Student: The target is large ribosomal subunit protein bL21c, or a domain of it: MKYAIVEISGRQFWIETGKYYDLNRIPTELEKEIILNRVLLANNDGEILIGKPYLDSVKVKGKILEHLRGRKTIVYKMRPKKKTRKKQGHRQDLTRVLIEEIKIN

The starting binder is a nanobody, numbered sequentially along its chain: QVQLQESGGGLVQPGGSLRLSCAASGFTSDNAVMSWVRQAPGEGREWVSSILTGGGNTYYADSVKGRFTIARDNVKNTLYLLMDSLKSDDTAVYYCARFDFDTKSLSWGQGTQVTVSS

Where do they meet?

Tutor: On target strands bearing Tyr3, Ile5, Gln12, Trp14, Leu40, Leu41, Ile48 and Ile50, and nearby loops: a largely hydrophobic site. All three binder CDR loops and framework Trp47 touch it. Every structure and outcome here is computed, not measured.

Student: Tell me what phenylalanine in place of Leu52 does to affinity.

Tutor: It raises predicted affinity. In CDR2, leucine has no steady contact, whereas the ring reaches target Ile5, Gln12, Phe13 and Trp14. That probably outweighs the hydrogen bonds lost by binder Asn31 and Trp47. This design becomes the reference, the best so far, on which swaps are made and judged.

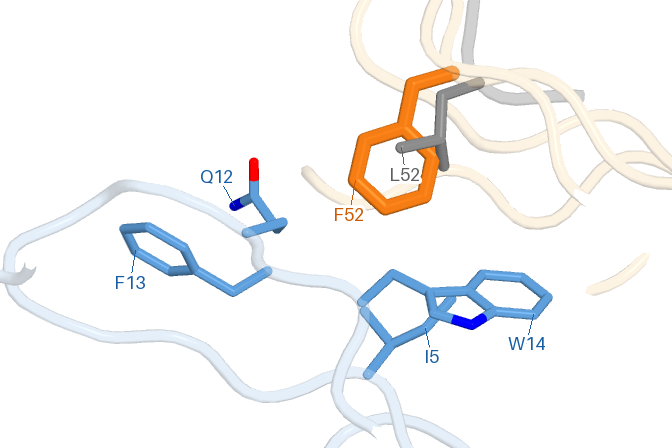
Phenylalanine (orange) in place of Leu52 (gray), with target Ile5, Gln12, Phe13 and Trp14 (blue). These views use one predicted model apiece and draw its polar contacts as dashes; some don't hold up in repeat predictions, and the text doesn't count them.

Student: Does isoleucine in place of Lys104 enhance binding?

Tutor: Yes, it enhances predicted binding, and we keep it. This CDR3 position retains target Pro53 but loses target Leu40, as does binder Phe101. The contacts don't explain the gain; removing a charge beside nonpolar residues may help.

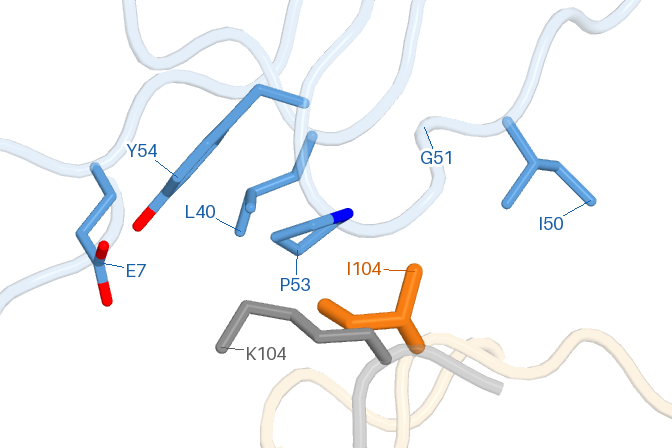
Isoleucine in place of Lys104, with target Leu40 and Pro53.

Student: Will leucine in place of Tyr59 let the binder engage more strongly?

Tutor: No, far less strongly, the prediction says. Both side chains lie against target Trp14 from CDR2, so the contacts offer no explanation. Leucine's branched shape may fit poorly.

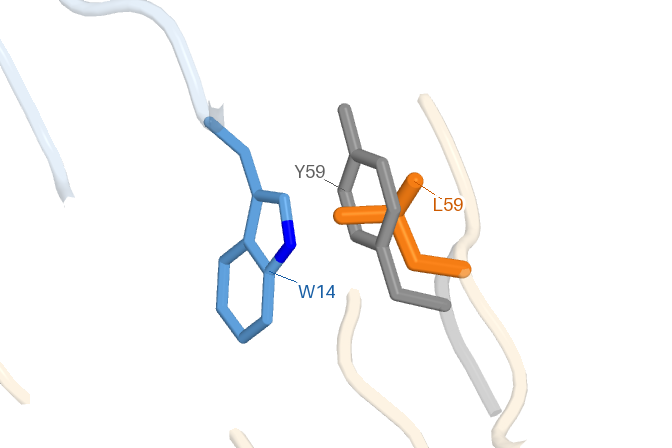
Leucine in place of Tyr59, with target Trp14.

Student: With tryptophan in place of Phe99, would the binder hold on more firmly?

Tutor: No, it is expected to hold far less firmly. In CDR3, Phe99 rests on target Leu40, Leu41 and Ile50. With tryptophan the binder cannot be placed reliably, perhaps because the double ring is too broad.

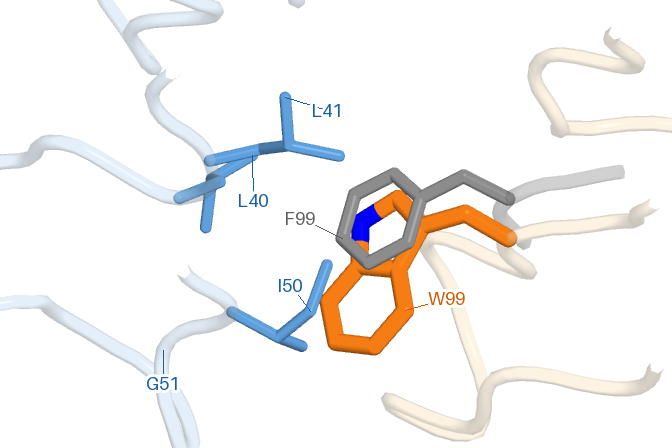
Tryptophan in place of Phe99, with target Leu40, Leu41 and Ile50.

Student: Explain whether threonine in place of Phe101 gains or loses affinity.

Tutor: It loses predicted affinity. The CDR3 ring covers target Ile5 and Gln12; threonine keeps Gln12 but trades Ile5 for Leu40. A small polar group probably covers this surface less well.

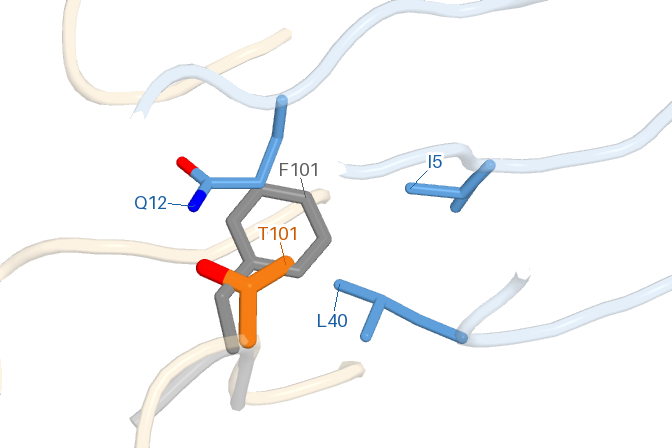
Threonine in place of Phe101, with target Ile5, Gln12 and Leu40.

Student: Does the design with proline in place of Phe52 bind less well than the reference?

Tutor: Yes, far less well, as modelled. The ring against target Gln12 and Trp14 is gone, and no dependable arrangement emerges. Proline may also distort CDR2's backbone.

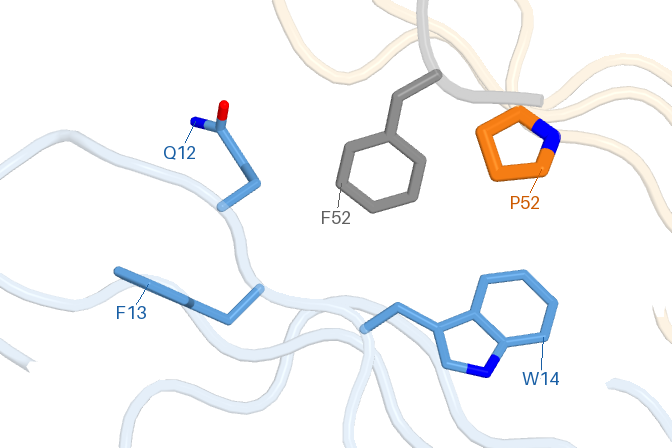
Proline in place of Phe52, with target Gln12 and Trp14.

Student: What does valine in place of Ser50 do to affinity?

Tutor: It leaves predicted affinity about unchanged. Either CDR2 residue touches target Trp14. Contacts shift elsewhere, including a new salt bridge from binder Asp62 to target Lys19, without net benefit. Serine stays.

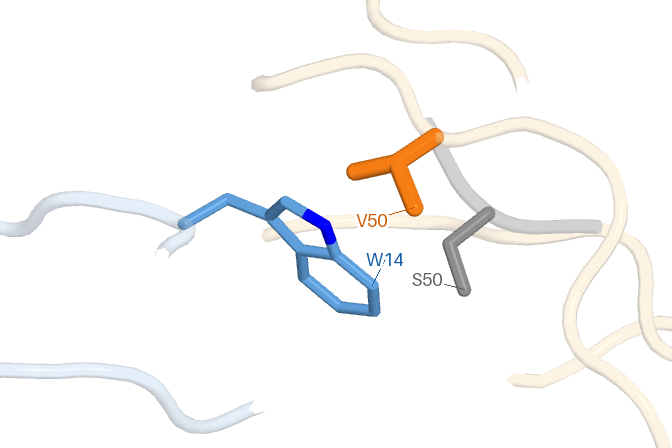
Valine in place of Ser50, with target Trp14.

Student: Does tyrosine in place of Ile104 enhance binding?

Tutor: No, it reduces computed binding. Tyrosine keeps target Pro53 and adds target Leu40, which lysine also touched. Touching more residues need not mean fitting better.

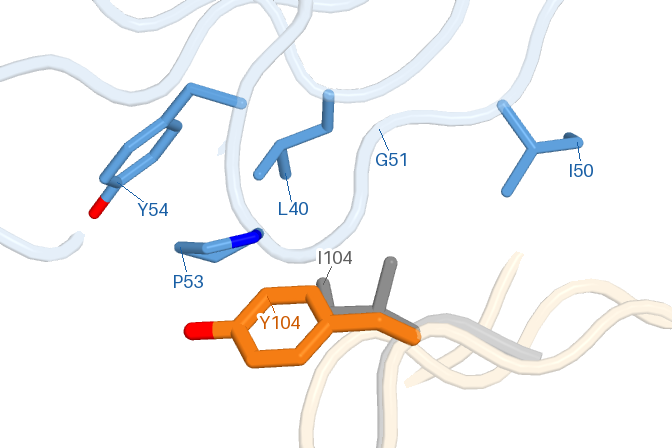
Tyrosine in place of Ile104, with target Leu40 and Pro53.

Student: Will alanine in place of Tyr59 make the binder engage more strongly?

Tutor: Yes, more strongly in the prediction. Alanine keeps target Trp14 and adds target Tyr3. Binder Asn31 regains its hydrogen bond to target Gln12, while binder Trp47 trades target Met1, Tyr3 and Trp14 for Lys2 and Asn43. A methyl group may let the surfaces settle together as tyrosine and leucine cannot. The reference now carries Phe52, Ile104 and Ala59.

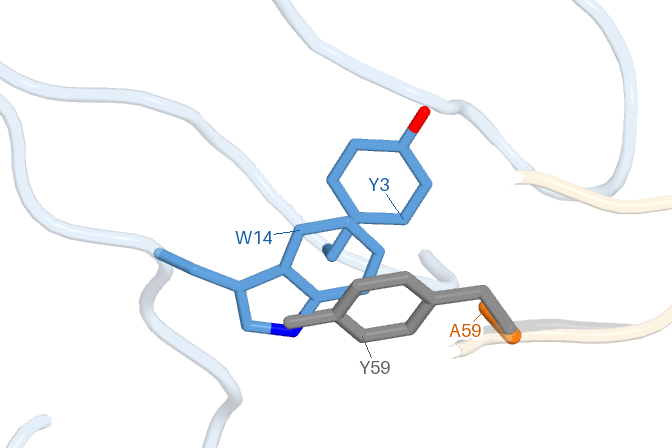
Alanine in place of Tyr59, with target Tyr3 and Trp14, the old binder overlaid on the new pose.

Student: Would serine in place of Gly55 give a firmer hold?

Tutor: No, a far weaker predicted hold. This CDR2 glycine has no steady target contact, yet the swap leaves the binder's placement uncertain. The loop may need a backbone shape that glycine adopts most easily.

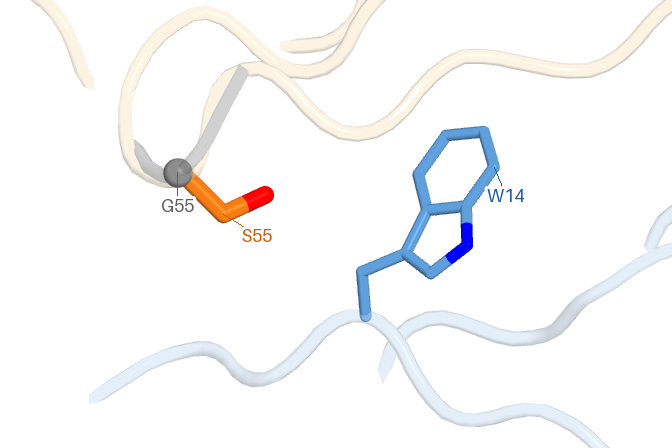
Serine in place of Gly55, overlaid on the earlier pose, with target Trp14.

Student: Does tryptophan in place of Val33 gain or lose affinity?

Tutor: It loses a great deal of predicted affinity. In CDR1, valine nestles against target Ile5 and Trp14. Tryptophan yields no trustworthy complex, plausibly for lack of room.

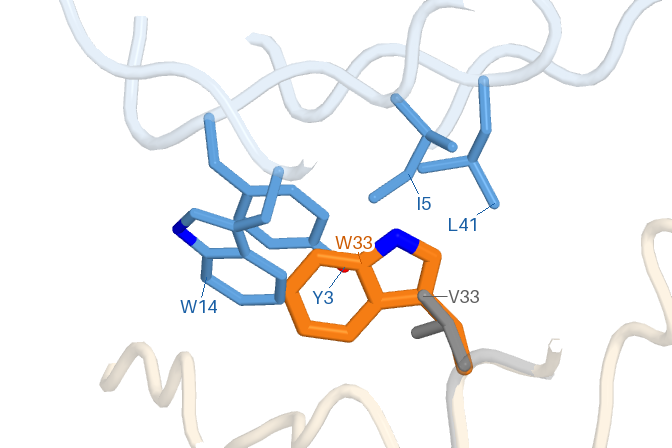
Tryptophan in place of Val33, overlaid on the earlier pose, with target Ile5 and Trp14.

Student: With valine in place of Phe99, does the design bind less well?

Tutor: No, about as well, by prediction. Valine keeps the ring's contacts with target Leu41 and Ile50, suggesting that aromaticity is unnecessary here. The reference keeps Phe99.

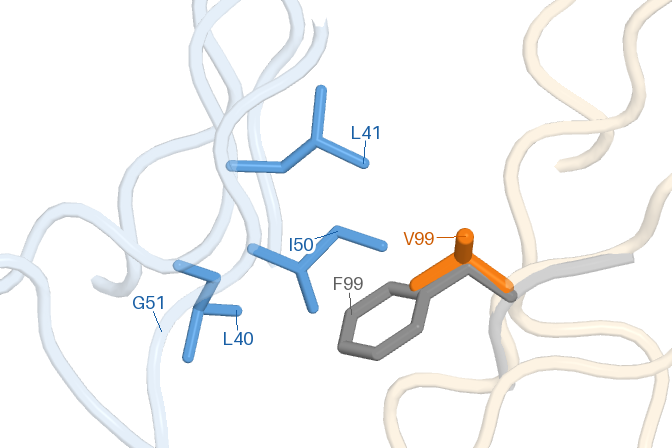
Valine in place of Phe99, with target Leu41 and Ile50.

Student: Tell me what arginine in place of Phe99 does to affinity.

Tutor: It lowers modelled affinity. Arginine retains target Leu41 and Ile50 and adds a hydrogen bond to target Gly51's backbone. Putting a charge on this greasy patch probably costs more than that bond repays.

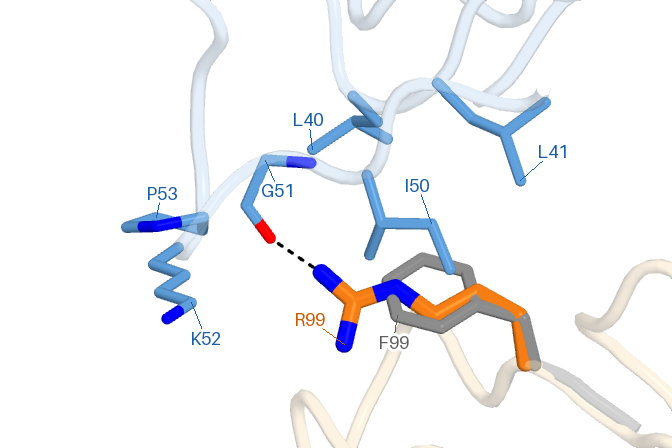
Arginine in place of Phe99, with target Leu41, Ile50 and Gly51.

Student: Does tyrosine in place of Phe99 enhance binding?

Tutor: No, predicted binding is essentially unaltered, so Phe99 stays. Tyrosine keeps the same packing and also bonds to target Gly51's backbone, without arginine's charge. That bond seems to add little, perhaps because it merely replaces one to water.

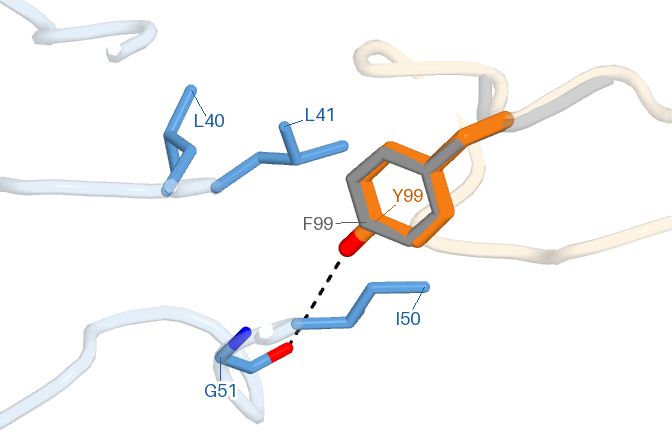
Tyrosine in place of Phe99, with target Leu41, Ile50 and Gly51.

Student: Will phenylalanine in place of Val33 let the binder engage more strongly?

Tutor: No, far less strongly, as computed. The ring adds target Tyr3, Leu41 and Ile48 to valine's partners. But binder Ser50 loses its packing against target Tyr3, and target Lys2 loses both binder Trp47 and its salt bridge with binder Asp62. The bulk may wedge that side open.

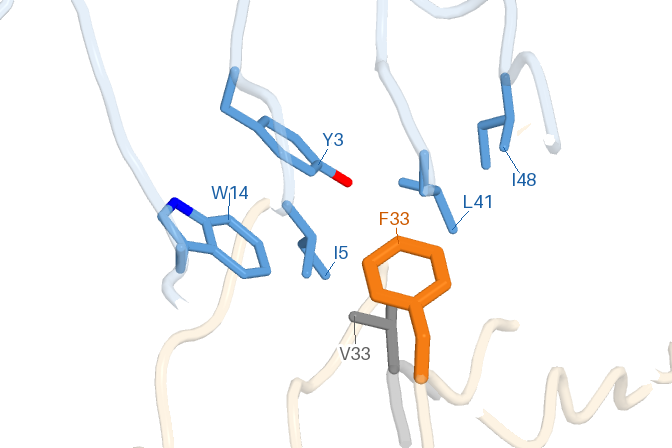
Phenylalanine in place of Val33, with target Tyr3, Ile5, Trp14, Leu41 and Ile48.

Student: With tryptophan in place of Asn57, would the binder hold more firmly?

Tutor: No, far less firmly in the prediction. Both CDR2 residues touch target Trp14, but the binder shifts and its Phe52 loses target Gln12. Accommodating the large ring apparently disturbs the fit.

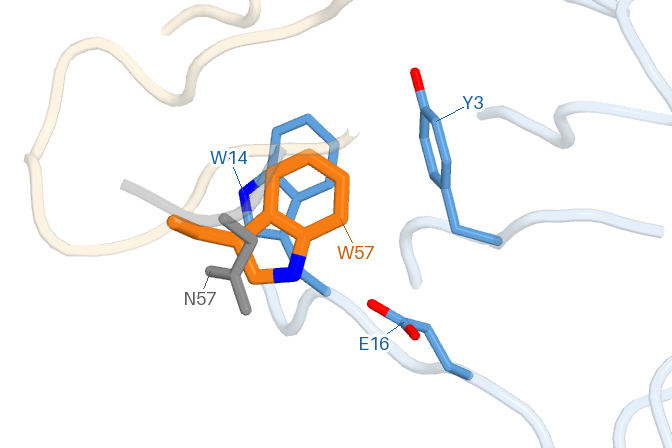
Tryptophan in place of Asn57, with target Tyr3, Trp14 and Glu16.

Student: Explain whether arginine in place of Ser35 gains or loses affinity.

Tutor: Neither; expected affinity is roughly conserved. The CDR1 serine only grazes target Tyr3. Arginine reaches target Ile48 while binder Val33 loses target Ile5, possibly an even trade. Serine stays.

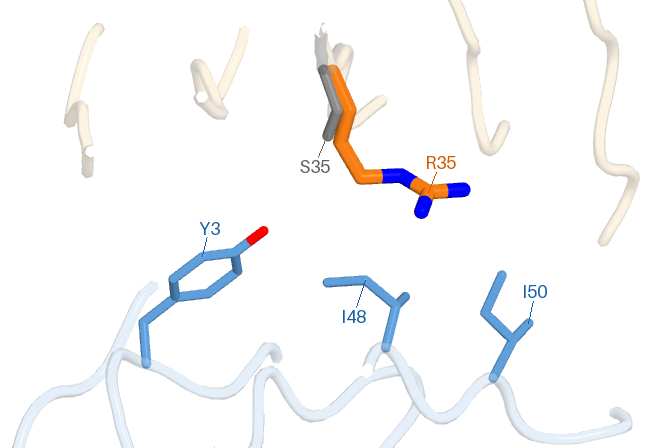
Arginine in place of Ser35, with target Tyr3 and Ile48.

Student: With aspartate in place of Asn57, does the design bind less well?

Tutor: Yes, it is predicted to bind far less well. Asparagine lies against target Trp14; with aspartate, no convincing binding position appears. Their sizes are similar, so negative charge beside that ring is a likely cause.

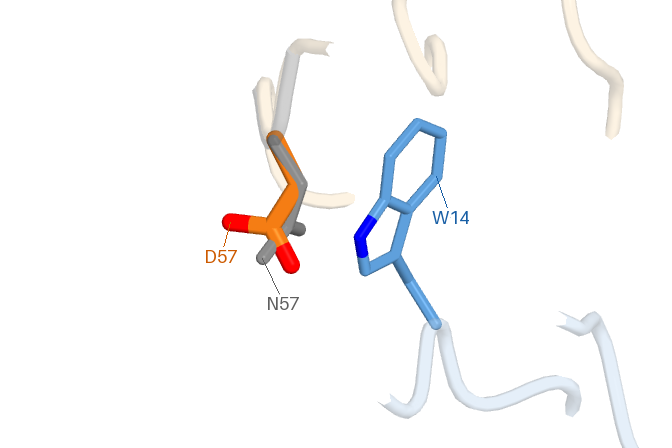
Aspartate in place of Asn57, overlaid on the earlier pose, with target Trp14.

Student: What does leucine in place of Val33 do to affinity?

Tutor: It lowers predicted affinity, though less than the aromatic swaps here. Among target residues, leucine keeps Trp14 and gains Tyr3 and Leu41, but loses Ile5. Even modest extra bulk seems unwelcome.

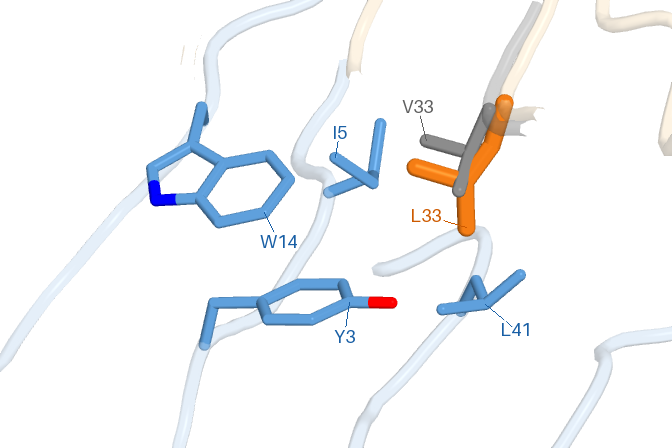
Leucine in place of Val33, with target Tyr3, Ile5, Trp14 and Leu41.

Student: Which design is best overall?

Tutor: The one with phenylalanine in place of Leu52, alanine in place of Tyr59 and isoleucine in place of Lys104, predicted to bind far better than the start, in a confidently modelled complex: QVQLQESGGGLVQPGGSLRLSCAASGFTSDNAVMSWVRQAPGEGREWVSSIFTGGGNTAYADSVKGRFTIARDNVKNTLYLLMDSLKSDDTAVYYCARFDFDTISLSWGQGTQVTVSS

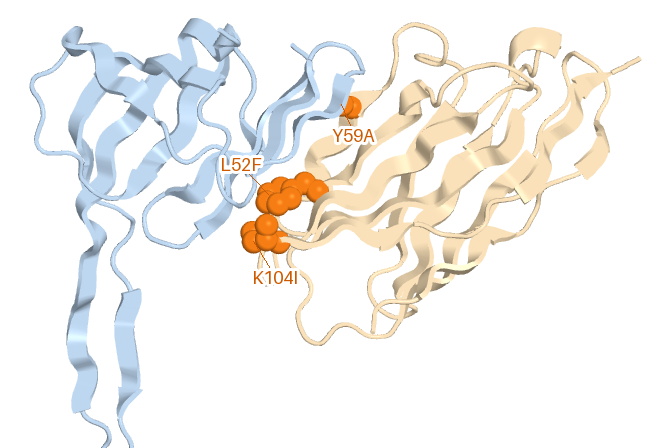
The final complex, target pale blue and binder pale orange, with changed side chains as orange spheres.

Student: So what does this target want from a binder?

Tutor: The predictions favor closely fitted, mostly nonpolar packing. Around target Trp14, they prefer a binder with aromatic Phe52, small Ala59, compact Val33 and neutral Asn57, with Gly55 preserved in the loop.

In CDR3, they favor Phe101 over target Ile5, Gln12 and Leu40, and aliphatic Ile104 against target Pro53. Binder position 99 covers target Leu41 and Ile50 about equally well with phenylalanine, tyrosine or valine. Polar links complete the modelled interface: binder Asn31, Ser50 and Asp62 pair with target Gln12, Tyr3 and Lys2, respectively.

In the binder, the predictions disfavor extra bulk at 33, tryptophan at 57 or 99, aspartate at 57, arginine at 99, proline at 52, serine at 55, leucine at 59, threonine at 101 and tyrosine at 104. Added contacts alone are a poor guide, so ask what each swap displaces too.